# Minibinder swaps against RNA pyrophosphohydrolase

The target is a bacterial RNA pyrophosphohydrolase.

Target sequence: MSSPAQYFRAGVGAVVVNSRGLILALERADVPGAWQFPQGGLEASEEPLQAALREIAEETGVSENNLELMNSYPEPLVYELPENARSEKTGRGQVQYWFLFRFQGNDNAIDVKNGGEFRAWKWLPFDRLLNSVAEFRKPVYQRLAEQYRDYISDLRAADSNTDTTSGAA

Starting binder sequence: GISWLLLRAILEVLIEVLGPRKIPLSEERVDELFDRLVAVAESYQKRIMEAKRAGDVDRRQELMREMKAEQKEVIEEFLKE

Predicted complex (target, then binder):
Amino acid sequence: MSSPAQYFRAGVGAVVVNSRGLILALERADVPGAWQFPQGGLEASEEPLQAALREIAEETGVSENNLELMNSYPEPLVYELPENARSEKTGRGQVQYWFLFRFQGNDNAIDVKNGGEFRAWKWLPFDRLLNSVAEFRKPVYQRLAEQYRDYISDLRAADSNTDTTSGAA
Amino acid sequence: GISWLLLRAILEVLIEVLGPRKIPLSEERVDELFDRLVAVAESYQKRIMEAKRAGDVDRRQELMREMKAEQKEVIEEFLKE
Repeated sequence: MSSPAQYFRAGVGAVVVNSRGLILALERADVPGAWQFPQGGLEASEEPLQAALREIAEETGVSENNLELMNSYPEPLVYELPENARSEKTGRGQVQYWFLFRFQGNDNAIDVKNGGEFRAWKWLPFDRLLNSVAEFRKPVYQRLAEQYRDYISDLRAADSNTDTTSGAA
Repeated sequence: GISWLLLRAILEVLIEVLGPRKIPLSEERVDELFDRLVAVAESYQKRIMEAKRAGDVDRRQELMREMKAEQKEVIEEFLKE
């Protein structure tokens, strides 16, 4: 018997960190108070890294020239739809390829106005973002936090002068 | 078809509404529900894309919220059937 709802949609995500060890978080336009990392779909034949750079540019205006790739998460991360939401048409969930980037630009380069999905952006401590994400995103985000915690913590410890910058779409 | 943005919105609405509930649905029922949510998205897609091209951020966001609210209502009525 075939196993319907066995497929996963491919996606990408980006943890963008500044020199102060803060991560770039985006506030959903359709759910005020819901924050997330830059994320998007992986198109057929598109390389995951190029998709991540494209999604960052589309959602935040930040070009590749303002980013340094620091790490590719060693395996794709998976989240599954609840069983009562799985079908042939919806699939089983999403597999996501994640990347860590160091932001090297000026905050004036960040602009969420043209994307349409987000209304605001902010540099946040990673833990604050974890408290603001939808429940279905938390397992993936917790894995990212575990992997990158020491690197980000070292950046924060090295920088005693922390500024928070935010913008709106 | 609908754009990736609207497809993602549909899947997120399904997760948001069905995830906390423990109401079992057959795959056939989920497919039927999905088709109804796509129909709602199709009724909004032209207006959302026009607002995007015009740079009318407030209008685009309002349309997305209206679409998702209608989709949540569709799910609630579907579950009563």

All structures and outcomes here are computed predictions, with nothing measured in the lab.

## V30A

The V30A candidate's predicted affinity stays about level with the starting design, which is retained. In helix 2, Val30 rests against the target's Ala85, Arg86 and Ser87, whereas alanine only grazes that loop. New contacts from binder Gln61 and Arg65 may offset the loss, or this packing may simply matter little.

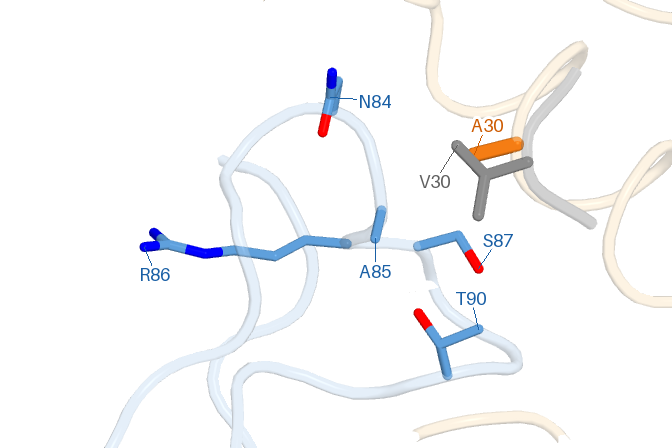
V30A, with the old side chain in gray, the new one in orange and target residues Asn84 to Ser87 and Thr90 in blue. The close-ups each come from a single predicted structure, whose polar contacts are dashed; a bond that most other predictions lack is treated as absent in the text.

## L18Y

The binder is changed by L18Y, and predicted binding is severely impaired. Leu18 in helix 1 lies against target Asn84 and Ala85, with its backbone hydrogen-bonded to Asn84. With tyrosine, the binder cannot be placed reliably on the target, perhaps because the larger, more polar ring fits poorly here. Leucine stays.

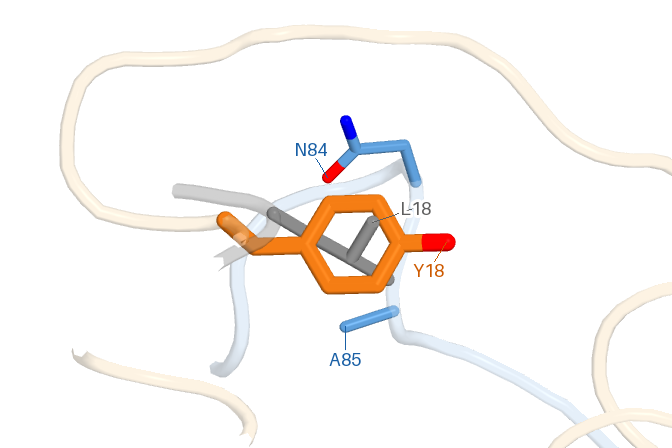
L18Y, overlaid on the earlier design's pose beside target Asn84 and Ala85.

## R60F

R60F is predicted to enhance affinity. In helix 3, Arg60 touches target Gly116, while phenylalanine lies against Ala29 and Glu117. Binder Glu12 also gains contact with target Phe136, and binder Val57 with target Arg119. An uncharged ring plausibly settles between these target loops better than a flexible, charged chain. The swap is carried forward.

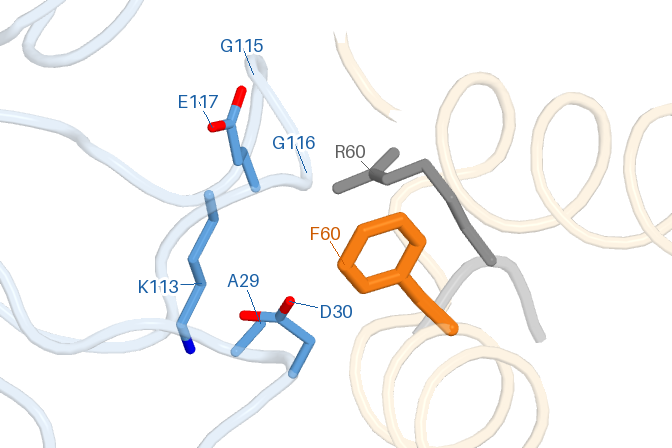
R60F among target Ala29, Asp30, Gly116 and Glu117.

## R8Q

With R8Q, binding is expected to increase relative to the best design so far. Arg8 in helix 1 forms a salt bridge with target Glu117 but also sits near the positive target Arg28. Glutamine gives up the bridge and hydrogen-bonds to target Gln94. Relief of charge repulsion may outweigh the lost pairing. R8Q joins R60F.

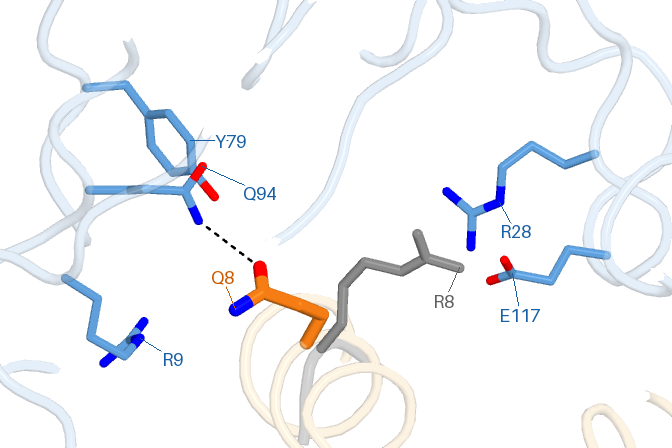
R8Q with target Arg9, Arg28, Tyr79, Gln94 and Glu117.

## Q61G

Q61G is predicted to leave the binder holding the target more tightly. Gln61 in helix 3 contacts target Ala29, Asp30 and Pro32 and hydrogen-bonds to Arg119. Glycine hardly reaches the target, but binder Arg65 now hydrogen-bonds to the backbone of target Ala29 and leans on Asp30. Removing the side chain may let the helix seat better. The best design so far becomes R8Q/R60F/Q61G.

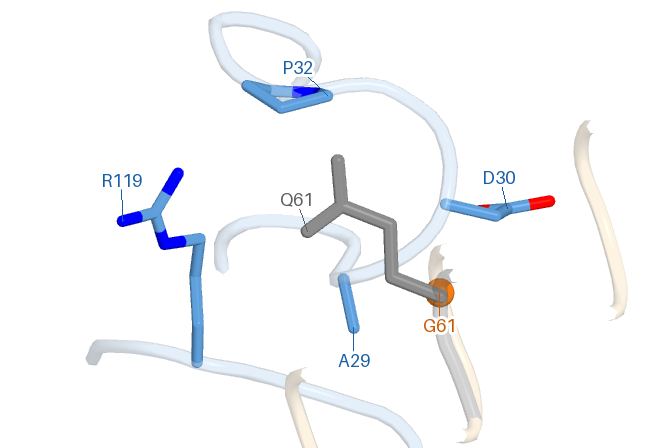
Q61G facing target Ala29, Asp30, Pro32 and Arg119.

## I75V

Computed affinity for I75V is essentially unaltered. Neither residue at this helix 3 position keeps a lasting contact with the target, which probably explains why losing a methyl group matters so little. The swap is not kept.

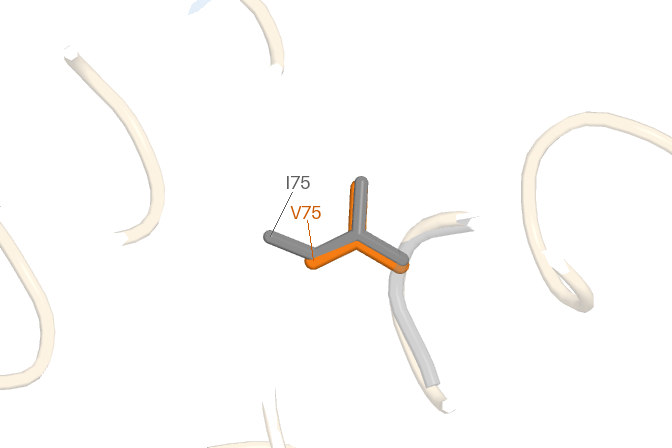
I75V, with no target residue near enough to be drawn.

## L18D

The L18D candidate's predicted affinity sinks far below the best design so far. Leucine's fit against target Asn84 and Ala85 gives way to a complex too uncertain to read contacts from. Taken with the tyrosine result, this suggests that the site needs a nonpolar side chain of moderate size. Leu18 is retained.

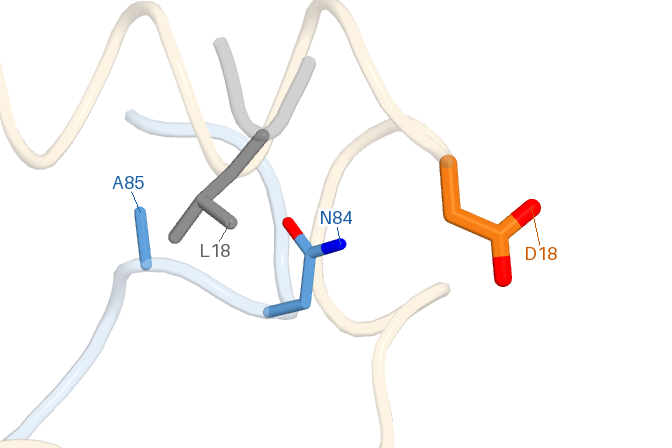
L18D, superimposed on the earlier design's pose next to target Asn84 and Ala85.

## V30M

The binder is changed by V30M, with no net effect on modelled binding. Methionine keeps valine's contacts with target Ala85 and Ser87 and extends to Thr90. The extra reach brings no evident benefit, so Val30 stays.

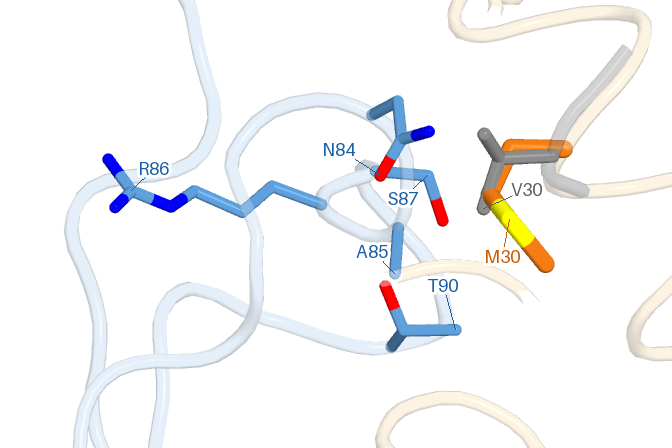
V30M alongside target Ala85, Ser87 and Thr90.

## V30I

V30I is predicted to be affinity-neutral. Isoleucine adds target Asn84 and Arg86 to valine's contacts and is not adopted. With alanine, methionine and isoleucine each comparable to valine, position 30 appears tolerant of nonpolar side chains of different sizes.

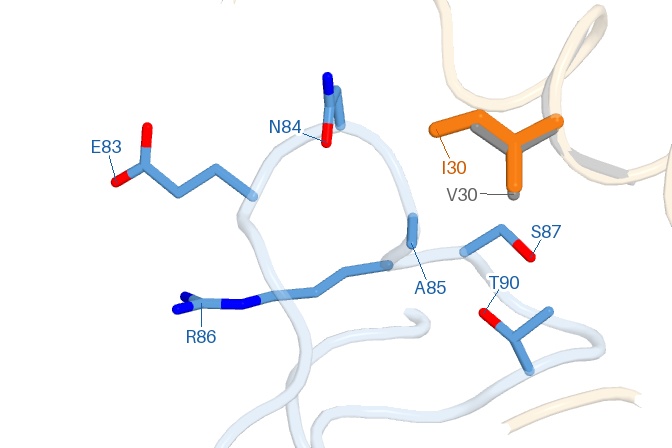
V30I against target Glu83 to Ser87 and Thr90.

## I23N

With I23N, binding is expected to stay level with the best design so far. Ile23, in the loop after helix 1, hydrogen-bonds through its backbone to target Asn84. Asparagine loses that bond, but binder Pro24 comes into contact with Asn84 and may compensate. Ile23 stays.

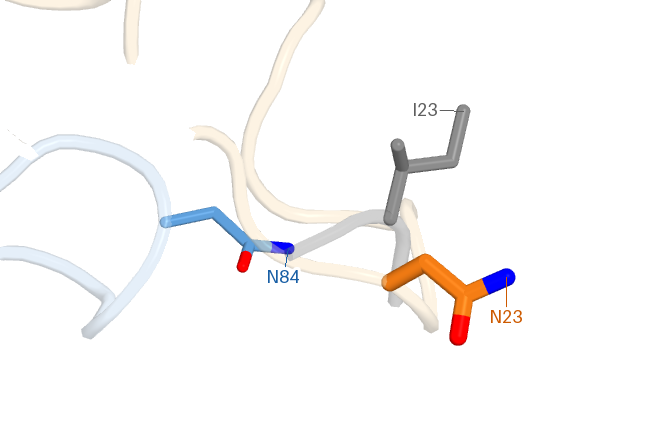
I23N near target Asn84.

## L5K

L5K is predicted to leave binding about as tight as before. Leu5 in helix 1 only brushes target Glu117, whereas lysine lies along it and forms a salt bridge. Such a pair may gain little over the contacts both charges can make with water. The swap is set aside.

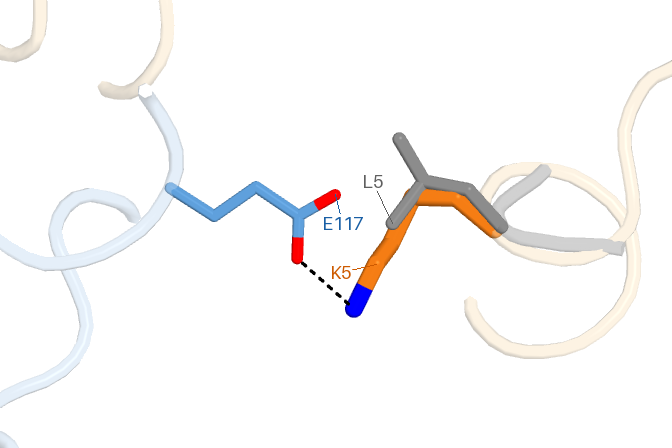
L5K beside target Glu117.

## L11F

Modelled affinity for L11F is about unchanged. Leu11 in helix 1 meets target Leu81 and Thr90, and phenylalanine keeps both while also reaching Arg9. Leucine seems to cover this patch adequately already, and it is retained.

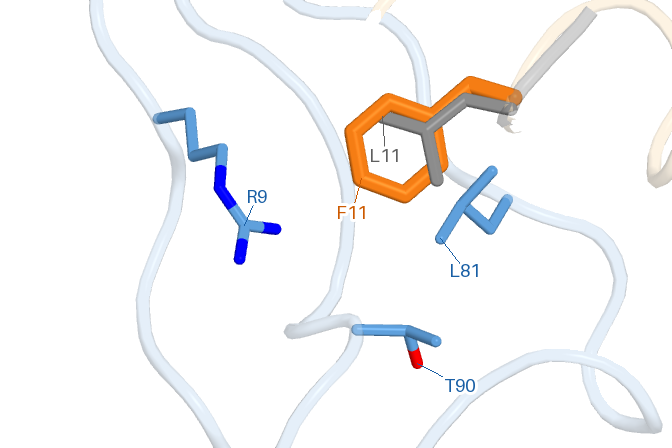
L11F with target Arg9, Leu81 and Thr90.

## K68V

The K68V candidate's predicted affinity roughly matches the best design so far. Lys68 in helix 3 forms a salt bridge with target Asp30 while lying near the like charge of Arg28. Valine loses both the attraction and the repulsion, which may cancel. Lys68 stays.

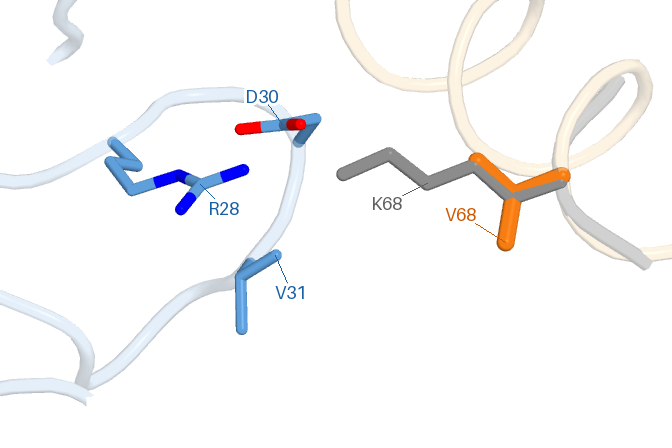
K68V opposite target Arg28, Asp30 and Val31.

## W4Y

Changing the binder by W4Y has no net effect on predicted binding. Both rings at this helix 1 position lie over target Gly40 and Gly41, where the absence of side chains exposes the backbone. Tyrosine adds a hydrogen bond to target Gln94 without apparent advantage, and Trp4 is kept.

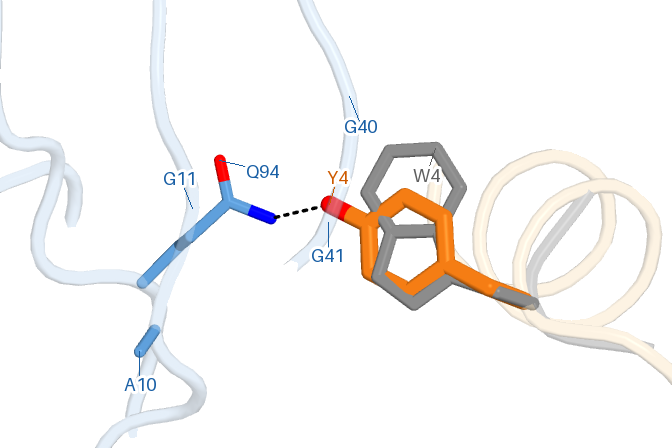
W4Y with target Gly40, Gly41 and Gln94.

## G61W

G61W is predicted to reduce affinity. Where glycine makes scant contact, tryptophan presses against target Arg28, Ala29 and Asp30 and hydrogen-bonds to the Glu117 backbone. However, binder Met64 and Arg65 lose their packing against target Asp30. As with glutamine, bulk here seems to gain contacts at the expense of neighbours along helix 3. Gly61 stays.

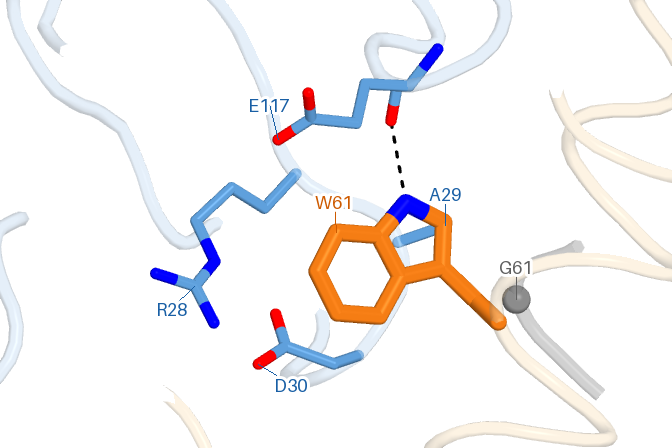
G61W among target Arg28, Ala29, Asp30 and Glu117.

## Q8S

With Q8S, binding is expected to remain on a par with the best design so far. Serine loses the hydrogen bond to target Gln94, while binder Trp4 gains contact with target Arg9 and Gln94. This suggests that R8Q owes more to removing arginine than to adding that bond. Gln8 is retained.

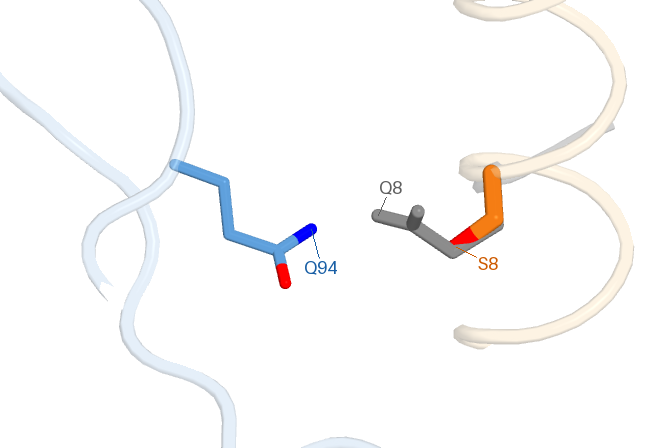
Q8S near target Gln94.

## E27D

E27D is predicted to leave the binder holding the target about as tightly. Glu27 in helix 2 touches target Pro4 and Ser87 and hydrogen-bonds to the Ala5 backbone. The shorter aspartate keeps only Ser87, so reaching the target's N-terminal segment appears dispensable. The swap is not carried forward.

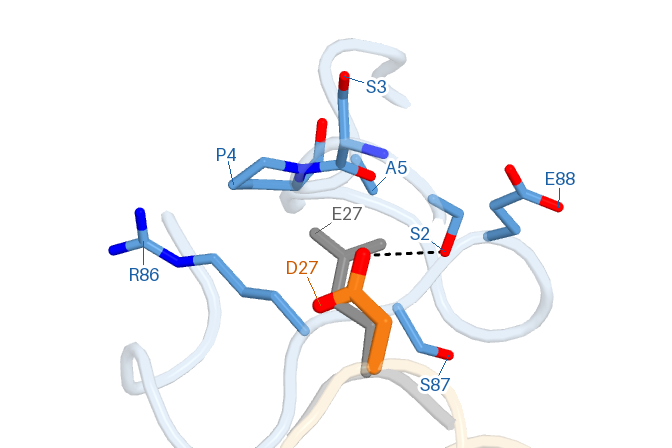
E27D with target Pro4, Ala5 and Ser87.

## I23A

Predicted affinity for I23A is effectively unaltered. Alanine preserves the backbone hydrogen bond to target Asn84, and the isoleucine side chain seems to add little, as the asparagine candidate also suggests. Ile23 stays.

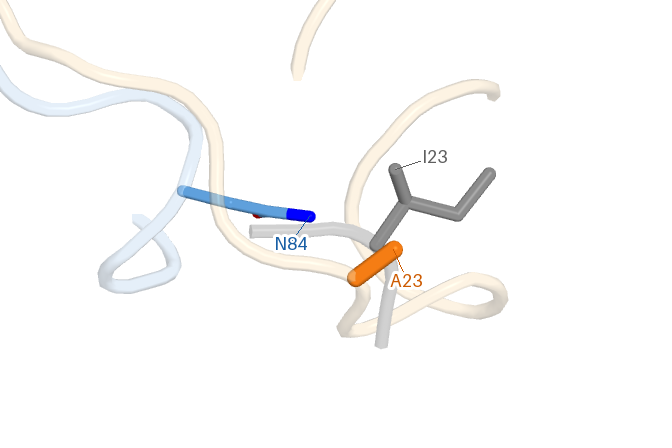
I23A beside target Asn84.

## R8Q/R60F/Q61G

The overall best design carries R8Q/R60F/Q61G. Its predicted binding is far better than the starting design's, and its interface is modelled with confidence.

Final binder sequence: GISWLLLQAILEVLIEVLGPRKIPLSEERVDELFDRLVAVAESYQKRIMEAKRAGDVDRFGELMREMKAEQKEVIEEFLKE

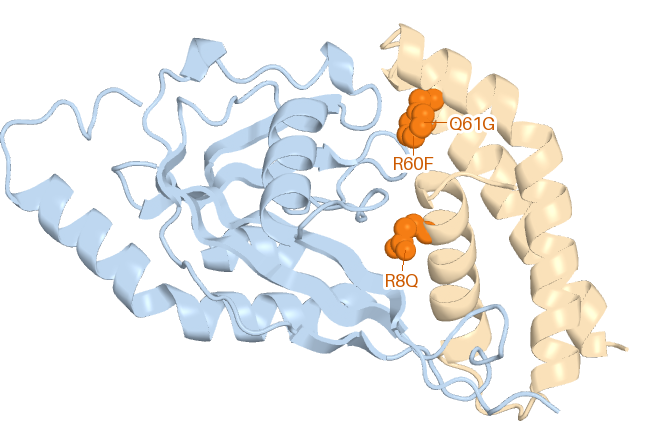
The whole final complex, with the target in pale blue, the binder in pale orange and the R8Q/R60F/Q61G positions as orange spheres.

## What the predictions favor

In helix 1, the predictions favor leucine at position 18 against target Asn84 and Ala85, and an uncharged residue such as glutamine or serine at position 8. Tryptophan or tyrosine serves at position 4, and leucine or phenylalanine at 11. Binder Glu12 pairs with target Arg28 and Arg137, and binder Ile15 meets target Leu81 and Phe136, though no swap tests either.

Helix 2 holds the target loop around Lys89 through binder Asp31, Phe34 and Asp35, also untested. In helix 3, the predictions favor phenylalanine over arginine at 60 and glycine at 61, with binder Met64 and Arg65 resting on target Asp30. Binder positions 5, 23, 27, 30, 68 and 75 tolerate the swaps tried, and extra contacts alone do not ensure better predicted binding.

The choices to avoid in the binder are tyrosine or aspartate at 18, arginine at 8 near target Arg28, and a bulky side chain at 61.